Scientist: The binder covers a patch of the target that is partly greasy and partly positively charged. The target is a head-tail adaptor protein from Alphaproteobacteria, perhaps a single domain of it, and the binder is a helical minibinder of 76 residues.
Target sequence: MAVLTMTMMKAGAMRHQITLERMTETVQPSGAVTQIWASYATPRAEVVQQELTDYLSGAGEGTTGTIAFRLWYVPNVSTADRITYNGATYAISGVLEIANGRGLEIRAVTQ
Starting binder sequence: DIEEQVERFIRLFDELYNSGMSFDQAFFKVMEIVYDTLLEELDAAGNEEEFEEEIDEIMFQVIDRLFEELEEREEQ

This is the structural model for those sequences.
């Protein structure tokens, strides 16, 4: 039994619910293509890293930053997917299998 | 009891999987139920640190057993 494999996972700290979304295309009767982001999983996760920076530009205000989540297994997560969390949308920048494939660490950046 | 909780959740997974769900579908459903159950108990307990350790132990055993089942089924 490989108990040590999961020592980095803190299941009790995975209290934040995130939404994983994948873009799909729908062809309308007119022939037009509509792109829709659809939720495919709403796992609970731990926020393990968060760096946010506010800035002002000549056109207005913005927020930029990075965030990292640890969660249990979800298949086929890729950098083409995105995360919605706490009212904000994040582009996935990296997906790392952890705990011998039983979990993921997803790194993401604000959009 | 931790062992009883683990066996309960594993039995639920087996029922879903044997009913025709894919491993992924059964896994996600069970995880949803496990967290809903355990977080409700955590709120009721009022002692977060002690119960978080219990959640970790339960979840570790459930996850480990489900992945052992996955590996066994993939070899068939």
């Amino acid at each position: 039994m490989a108990v040590l494999t999961m020592t980095m996972m803190k299941a009790g700290a995975m209290r934040h619910q995130i939404t994983l979304e994948r873009m799909t295309e729908t062809v309308q009767p007119s022939g037009a293509v509509t792109q829709i982001w659809a939720s495919y999983a709403t796992p609970r996760a731990e926020v393990v890293q968060q760096e946010l920076t506010d800035y002002l530009s000549g056109a207005g205000e913005g927020t930029t930053g990075t965030i990292a989540f640890r969660l249990w297994y979800v298949p086929n997560v890729s950098t083409a997917d995105r995360i919605t969390y706490n009212g904000a949308t994040y582009a996935i920048s990296g997906v790392l299998e952890i705990a011998n494939g039983r979990g993921l660490e997803i790194r993401a950046v604000t959009q | 009891d931790i062992e009883e909780q683990v066996e309960r959740f594993i039995r639920l997974f087996d029922e879903l999987y044997n009913s025709g769900m894919s491993f992924d579908q059964a896994f996600f459903k069970v995880m949803e139920i496990v967290y809903d159950t355990l977080l409700e108990e955590l709120d009721a307990a009022g002692n977060e640190e002690e119960f978080e350790e219990e959640i970790d132990e339960i979840m570790f055993q459930v996850i480990d057993r489900l992945f052992e089942e996955l590996e066994e089924r993939e070899e068939q």
What does the binder meet on that surface?

Colleague: The greasy part of the target centers on Trp72, Tyr73, Val74 and Pro75, with Met6 and Ala11 nearby. Lys10, Arg15, Arg44 and Arg102 supply the positive charge. The binder lays its second and third helices across this patch. In helix 2, Phe27 and Phe28 lie against the Tyr73 to Pro75 stretch and Asp36 forms a salt bridge with Arg44. In helix 3, Ile63 reaches Trp72 and Arg102. All of this is computed, not measured: a structure prediction model supplies the complexes, and each effect comes from comparing how it rates their interfaces. Whether any of these designs really binds is unknown.

Scientist: The starting design is the first baseline. Take Leu39Met, in helix 2, where the leucine rests against the target's Arg44. What happens?

Colleague: The substitution is predicted to destabilize the complex, so the baseline stays. Met39 touches the target's Gly12 and Arg15 instead. Elsewhere, binder Asp24 loses Tyr73 and binder Tyr35 loses its hydrogen bond to Trp72. Those losses may matter more than the swap itself, since both side chains are nonpolar.

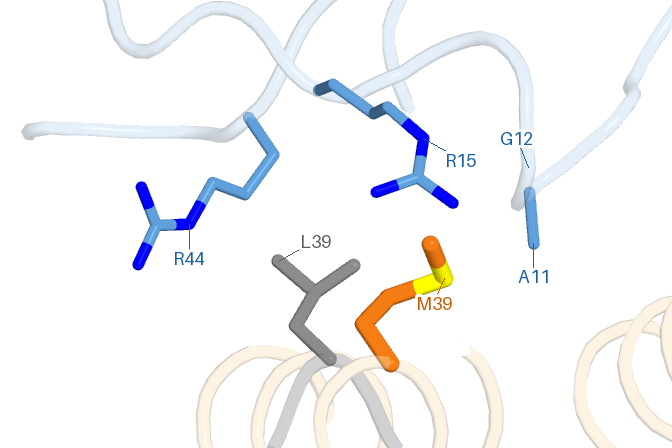
Close-up of Leu39Met, with the old side chain in gray, the new one in orange and target residues Ala11, Gly12, Arg15 and Arg44 in blue. The close-ups each come from a single predicted structure, whose polar contacts are dashed; the discussion ignores those that don't recur across predictions.

Scientist: Next is a triple variant in helix 3, Glu52Ala + Ile55Val + Phe60Met. Glu52 forms a salt bridge with the target's Arg15 and touches Gly12, Ile55 sits on Ala11 and Gly12, and Phe60 covers Met6.

Colleague: It comes out behind in the prediction and is not kept. Ala52 and Val55 only graze the target's Gly12 and Ala11, while Met60 moves to Trp72. Losing a negative charge beside Arg15 is a plausible cost, but the three substitutions can't be separated here.

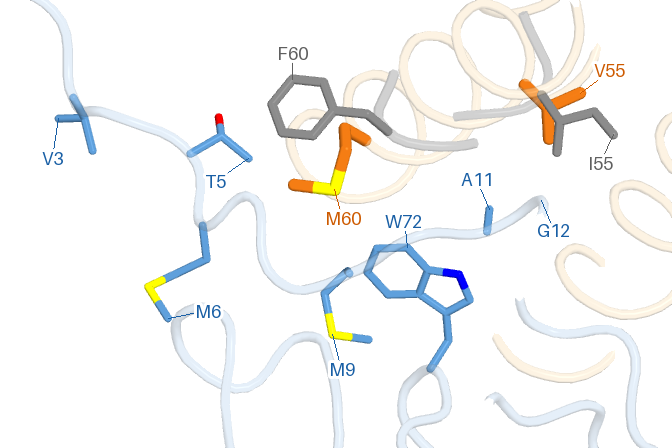
Close-up of Phe60Met and Ile55Val, with target residues Val3, Thr5, Met6, Met9, Ala11, Gly12 and Trp72.

Scientist: What about Phe28Ser in helix 2? The phenylalanine lies on the target's Val74 and Pro75.

Colleague: This variant is predicted to bind better, and it becomes the baseline. Ser28 has no lasting contact with the target, although binder Tyr35 now touches Ala11. The contacts don't explain the gain: on paper, the binder gives up a greasy contact and gets little back.

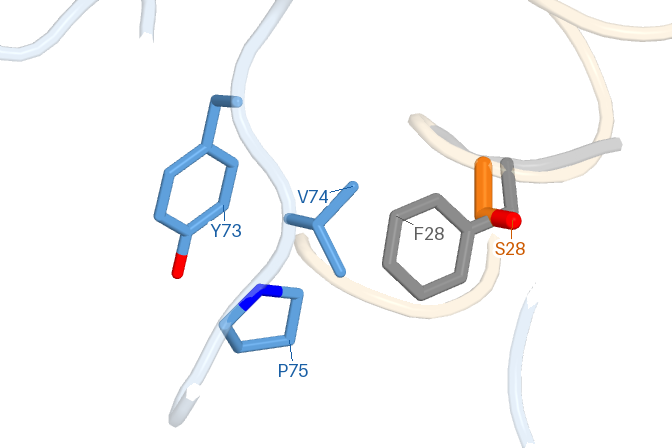
Close-up of Phe28Ser, with target residues Tyr73, Val74 and Pro75.

Scientist: With Ser28 in place, consider Tyr35Gln, also in helix 2. The tyrosine touches the target's Ala11, Met14, Arg44 and Trp72, with hydrogen bonds to Trp72 and to the backbone of Ala11.

Colleague: The substitution is predicted to be advantageous, and the baseline now carries Phe28Ser and Tyr35Gln. The binder settles into a shifted pose. Gln35 keeps to Arg44, touching it and hydrogen-bonding to its backbone. Elsewhere, binder Glu32 gains a hydrogen bond to the target's Thr42, and Asp24 trades Tyr73 for a hydrogen bond to Asn76. A compact polar side chain may simply suit the spot beside Arg44 better than a large aromatic one.

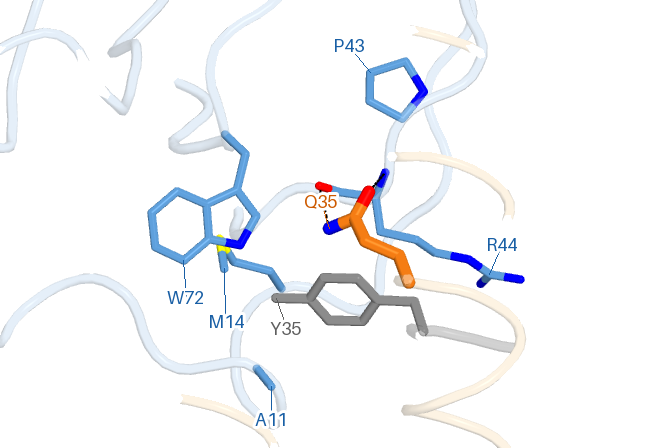
Close-up of Tyr35Gln, with target residues Ala11, Met14, Pro43, Arg44 and Trp72.

Scientist: Now three together: Phe27Arg + Ser28Tyr + Glu52Lys. Phe27 rests on the target's Tyr73 and Pro75, Ser28 grazes Ala41, Val74 and Pro75, and Glu52 grazes Lys10 and Gly12.

Colleague: The combination is predicted to be strongly damaging, and the baseline stands. Arg27 still reaches Tyr73, and Tyr28 gains Ala41, Val74 and a hydrogen bond to the backbone of Thr42. Lys52 touches nothing steadily. Two added positive charges on a binder facing a basic surface look unhelpful, though no single substitution can be blamed.

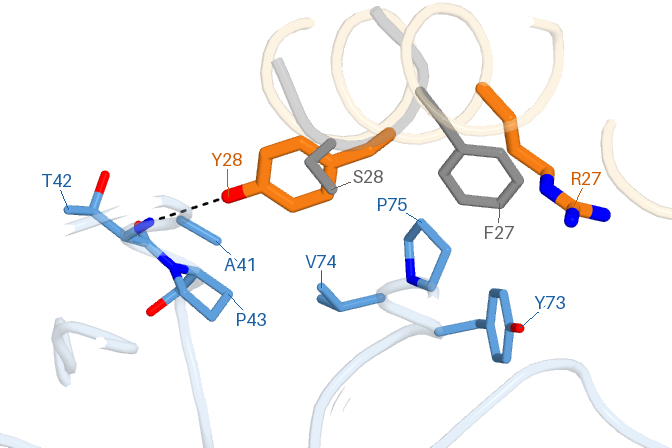
Close-up of Ser28Tyr and Phe27Arg, with target residues Ala41, Thr42, Pro43, Tyr73, Val74 and Pro75.

Scientist: Phe60Asp, then, in helix 3. In the current baseline this phenylalanine lies against the target's Trp72.

Colleague: It is predicted to bind much worse, so Phe60 stays. Asp60 leaves Trp72 and sits by Met6. A small charged side chain is probably a poor partner for these greasy residues. New polar contacts elsewhere, such as binder Glu52 with Arg15, don't rescue the variant.

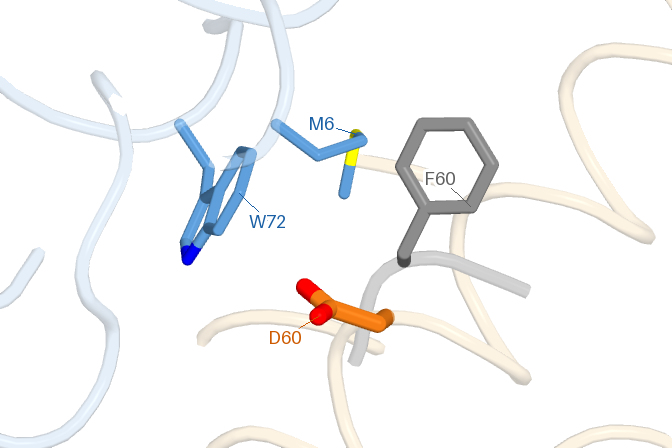
Close-up of Phe60Asp, with target residues Met6 and Trp72.

Scientist: Back to position 39 with Leu39Thr. In this baseline, Leu39 rests on the target's Arg15.

Colleague: The prediction puts this one behind too, and the baseline is unchanged. Thr39 touches both Arg15 and Arg44, but the pose shifts, and binder Gln35 loses its hydrogen bond to the backbone of Arg44. Threonine is smaller and more polar than leucine, which may leave this part of the interface less well filled.

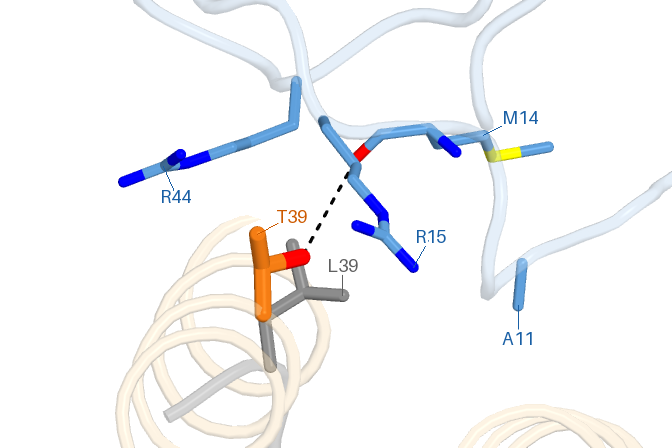
Close-up of Leu39Thr, with target residues Ala11, Met14, Arg15 and Arg44.

Scientist: Another triple: Asp24Asn + Phe60Asn + Glu68Phe. Asp24 touches the target's Pro75 and hydrogen-bonds to Asn76, Phe60 covers Trp72, and Glu68, in helix 3, forms a salt bridge with Arg102.

Colleague: This variant is predicted to be heavily destabilizing and is dropped. The pose shifts, Asn24 moves to Tyr73, and neither Asn60 nor Phe68 holds a lasting contact with the target. Losing an aromatic group at Trp72 and a negative charge at Arg102 would both be expected to hurt, but their shares can't be told apart.

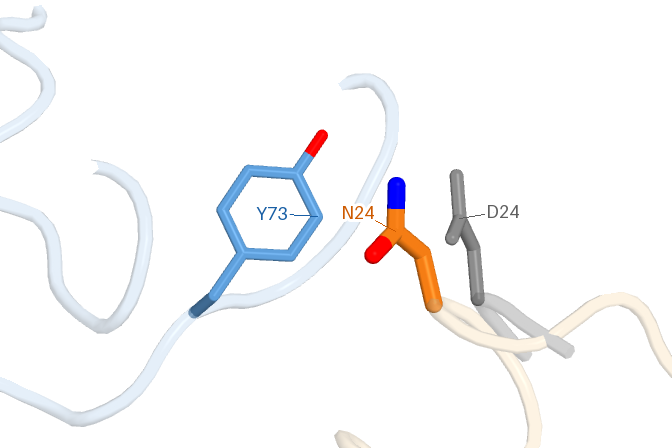
Close-up of Asp24Asn, with the old binder laid onto the new pose and target residue Tyr73.

Scientist: Asp56Glu keeps the charge and lengthens the side chain. Asp56, in helix 3, pairs with the target's Lys10 and hydrogen-bonds to the backbone of Ala11.

Colleague: It is predicted to be neutral, so the baseline keeps Asp56. Glu56 retains the hydrogen bond to the backbone of Ala11 and touches Trp72, but gives up Lys10. The retained acid group probably explains why the change is tolerated.

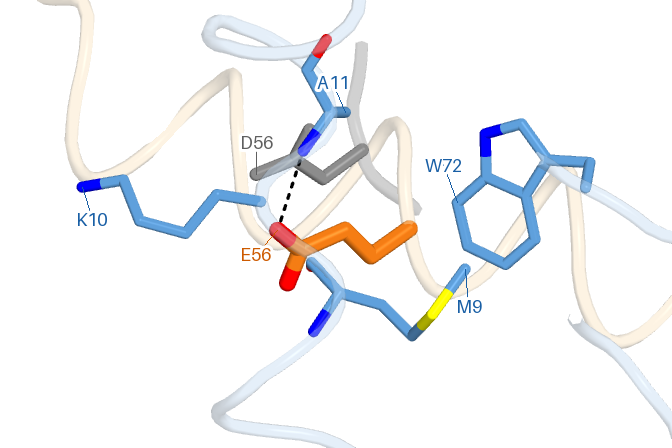
Close-up of Asp56Glu, with target residues Met9, Lys10, Ala11 and Trp72.

Scientist: And Ile63Phe, in the same helix? The isoleucine sits against the target's Trp72 and Arg102.

Colleague: The substitution is predicted to be deleterious, and Ile63 remains. Phe63 keeps both contacts and adds Tyr73, yet neighboring binder residue Phe67 loses Tyr73, Gly101 and Arg102. The larger ring is likely crowding Phe67 out.

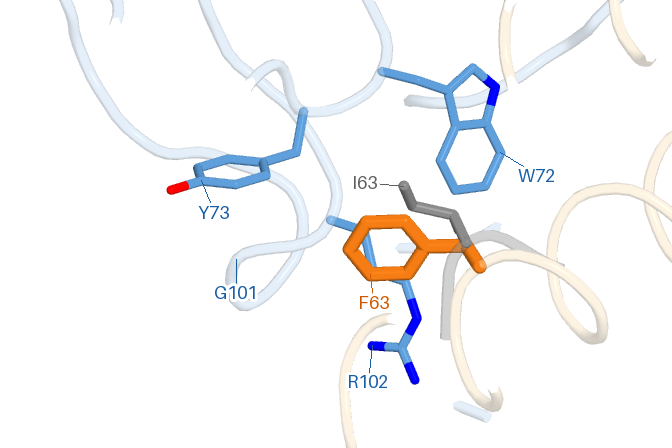
Close-up of Ile63Phe, with target residues Trp72, Tyr73, Gly101 and Arg102.

Scientist: Glu32His comes next. Glu32, in helix 2, hydrogen-bonds to the target's Thr42.

Colleague: The complex is predicted to be much less stable, so the histidine goes no further. His32 touches Pro43, Trp72 and Val74 and hydrogen-bonds to the backbone of Tyr73, but the link to Thr42 is gone. Binder Asp24 and Phe27 also lose their hold on Pro75. The negative charge of glutamate may suit this basic surface better than histidine does.

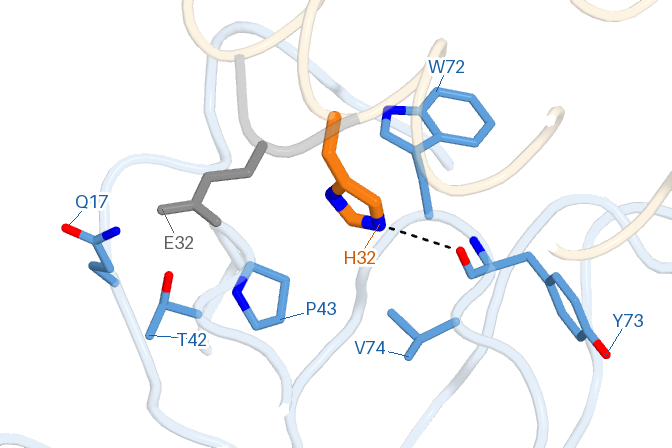
Close-up of Glu32His, with target residues Gln17, Thr42, Pro43, Trp72, Tyr73 and Val74.

Scientist: Consider Asp24Ile + Gln35Ile + Glu68Tyr. Asp24 holds the target's Pro75 and Asn76, Gln35 holds Arg44 and its backbone, and Glu68 pairs with Arg102.

Colleague: Together they are predicted to bind worse, and the baseline holds. Ile24 keeps Pro75 but not Asn76. Ile35 gains Ala11 and Met14 and still touches Arg44, without the hydrogen bond. Tyr68 finds no stable partner. The variant trades several polar links for greasy surface, a likely cost that can't be assigned to one position.

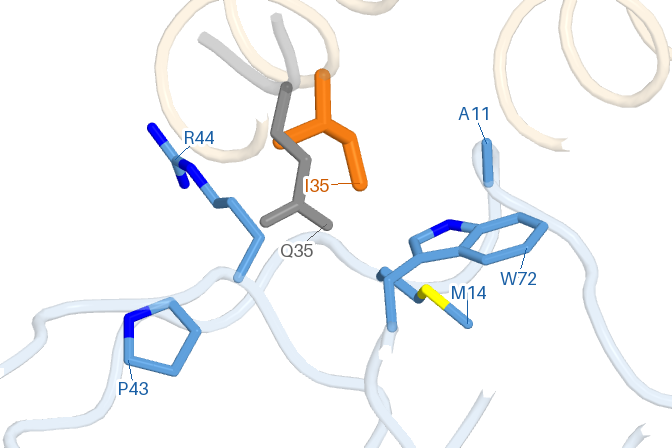
Close-up of Gln35Ile, with target residues Ala11, Met14, Pro43, Arg44 and Trp72.

Scientist: Leu42Val is a small trim in helix 2, where the leucine brushes the target's Gly12 and Arg15.

Colleague: Small as it is, it comes out behind in the prediction and is not adopted. Val42 only brushes Arg15. Three polar links to the target also disappear: binder Asn47 with Arg15, Asp56 with Lys10 and Glu68 with Arg102. The shorter side chain may fill the space less well, but the contacts don't show how it would disturb such distant links.

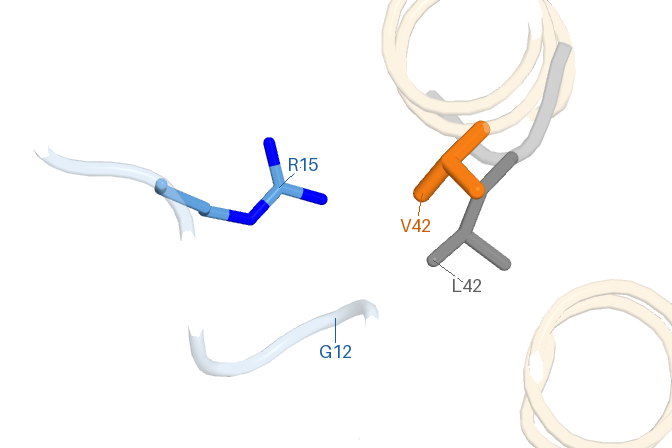
Close-up of Leu42Val, with target residues Gly12 and Arg15.

Scientist: Position 32 again, now Glu32Asp, with the same starting contact to the target's Thr42.

Colleague: No real change is predicted, and the baseline keeps Glu32. Asp32 makes the same hydrogen bond to Thr42. Set beside the histidine variant, this suggests that an acid matters here more than its exact length.

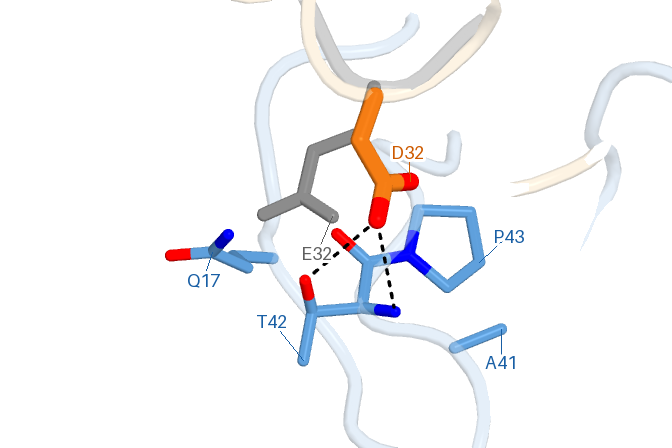
Close-up of Glu32Asp, with target residues Gln17, Ala41, Thr42 and Pro43.

Scientist: What does Gln35Trp do? The glutamine touches the target's Arg44 and hydrogen-bonds to its backbone.

Colleague: It is predicted to be severely damaging, and Gln35 stays. Trp35 touches more of the target, namely Ala11, Met14, Arg44 and Trp72, but loses the hydrogen bond. As with the original tyrosine, a large aromatic group seems to suit this spot less well than glutamine, however many neighbors it reaches.

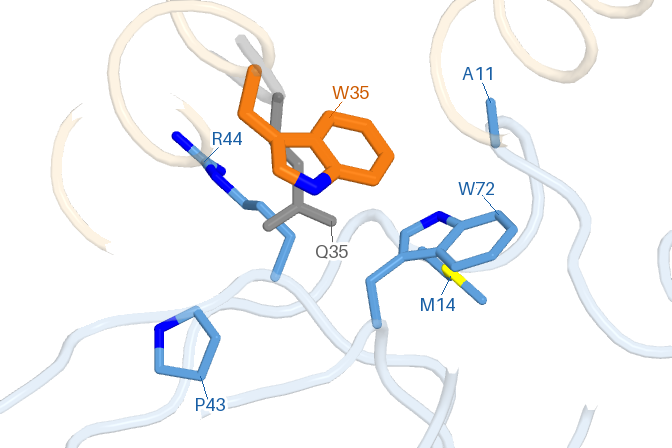
Close-up of Gln35Trp, with target residues Ala11, Met14, Pro43, Arg44 and Trp72.

Scientist: Ser28Met puts a greasy side chain back where the serine only skims the target's Ala41, Val74 and Pro75.

Colleague: The substitution is predicted to be tolerated, with no clear gain or loss, so Ser28 is retained. Met28 rests on Tyr40, Val74 and Pro75. Extra nonpolar contact at this position seems to buy little.

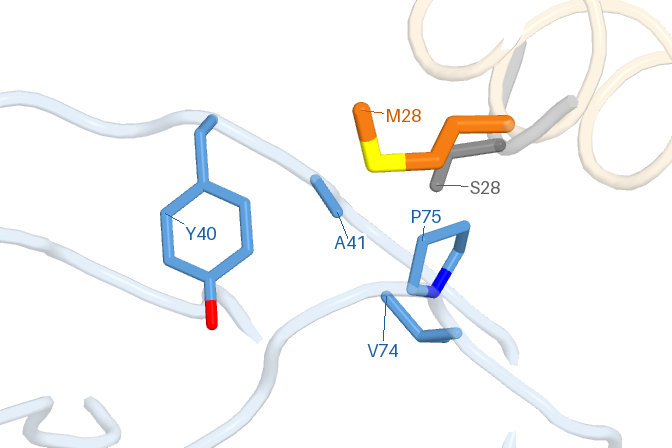
Close-up of Ser28Met, with target residues Tyr40, Ala41, Val74 and Pro75.

Scientist: Leu42Ala trims position 42 further. The leucine's light contact is with the target's Gly12 and Arg15.

Colleague: This is also predicted to bind worse, and the baseline is unchanged. Ala42 makes no lasting contact, and the same three polar links vanish as with valine. Both results are consistent with a need for leucine's bulk.

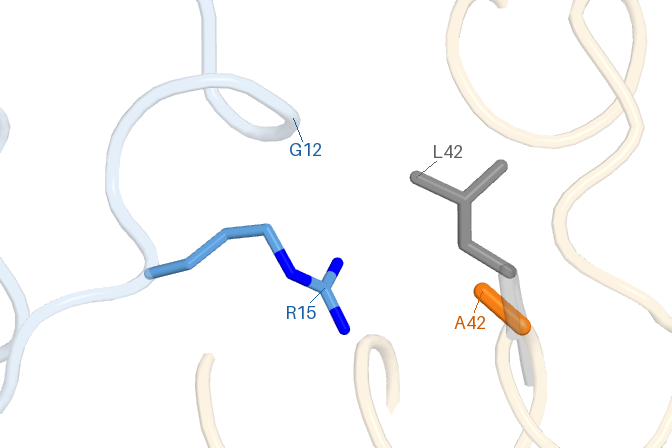
Close-up of Leu42Ala, with target residues Gly12 and Arg15.

Scientist: Now Phe27Tyr + Met31Glu + Asp64Thr. Phe27 lies on the target's Tyr73 and Pro75, Met31, in helix 2, touches Trp72, and Asp64, in helix 3, forms a salt bridge with Arg102.

Colleague: The trio is predicted to stabilize the complex, and all three substitutions enter the baseline. Tyr27 keeps both contacts and adds a hydrogen bond to the backbone of Tyr73. Glu31 still touches Trp72, and Thr64 replaces the salt bridge with a hydrogen bond to Arg102. Tyrosine's added polar group is an attractive explanation, but nothing isolates it from the other two.

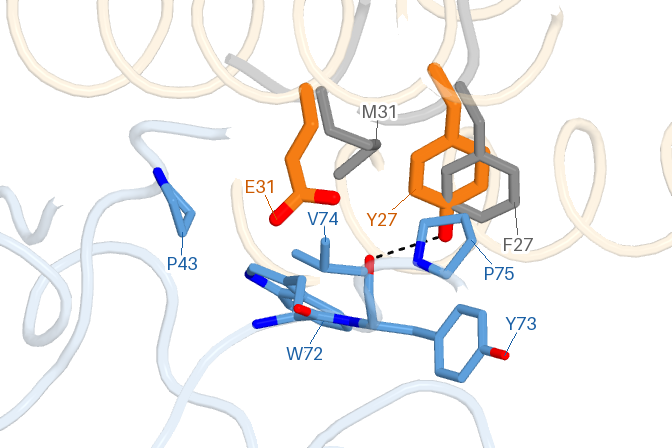
Close-up of Phe27Tyr and Met31Glu, with target residues Pro43, Trp72, Tyr73, Val74 and Pro75.

Scientist: On that baseline, try Glu53Tyr. Glu53, in helix 3, has no steady contact with the target.

Colleague: It is predicted to be much worse and is rejected. Tyr53 reaches the target's Met6, while binder Ser28, Leu39 and Ile55 lose Ala41, Gly12 and Ala11 respectively. Those small losses don't fully explain so large an effect.

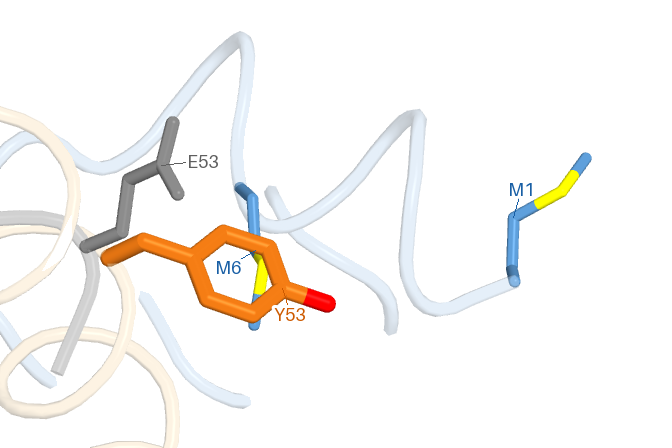
Close-up of Glu53Tyr, with target residues Met1 and Met6.

Scientist: Which design stands at the end?

Colleague: The baseline with Phe27Tyr, Phe28Ser, Met31Glu, Tyr35Gln and Asp64Thr, which is predicted to bind far better than the starting design.
Final binder sequence: DIEEQVERFIRLFDELYNSGMSFDQAYSKVEEIVQDTLLEELDAAGNEEEFEEEIDEIMFQVITRLFEELEEREEQ

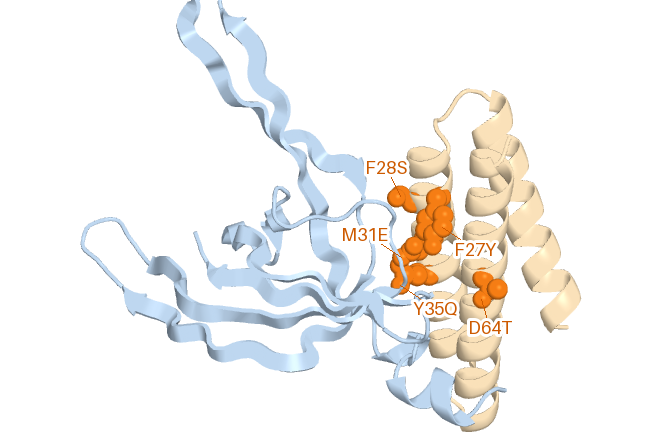
The whole final complex, with the target in pale blue, the binder in pale orange and the side chains that differ from the start as orange spheres.

Scientist: So what does this target want from a binder?

Colleague: The predictions favor greasy side chains of the right size where the target is greasy. On the binder, that means Phe60 and Ile63 against Trp72 and Arg102; aspartate at 60 and phenylalanine at 63 both fare worse. Leucine is favored at 39 and 42, near Gly12 and Arg15, over every replacement tried.

Around the target's positive charges and polar edges, they favor acids and compact polar groups. Position 32 wants an acid for Thr42, either glutamate or aspartate, and position 56 accepts either acid beside Ala11. Asp36 and Asp43 pair with Arg44 and Arg15 in the final model, though neither is tested. Position 35 favors glutamine at Arg44 over tyrosine or tryptophan.

Some positions stay open. At 28, serine beats phenylalanine and methionine merely matches it. Tyr27, Glu31 and Thr64 are favored only as a set, and changes at 24, 52, 55 and 68 appear only in losing combinations, so their separate effects are unknown.

What to avoid is a charge set against Trp72, a bulky aromatic at 35 or 53, and the assumption that more contact means a better predicted interface. Trp35 and His32 both touch more of the target than the residues they replace, and both are predicted to do much worse.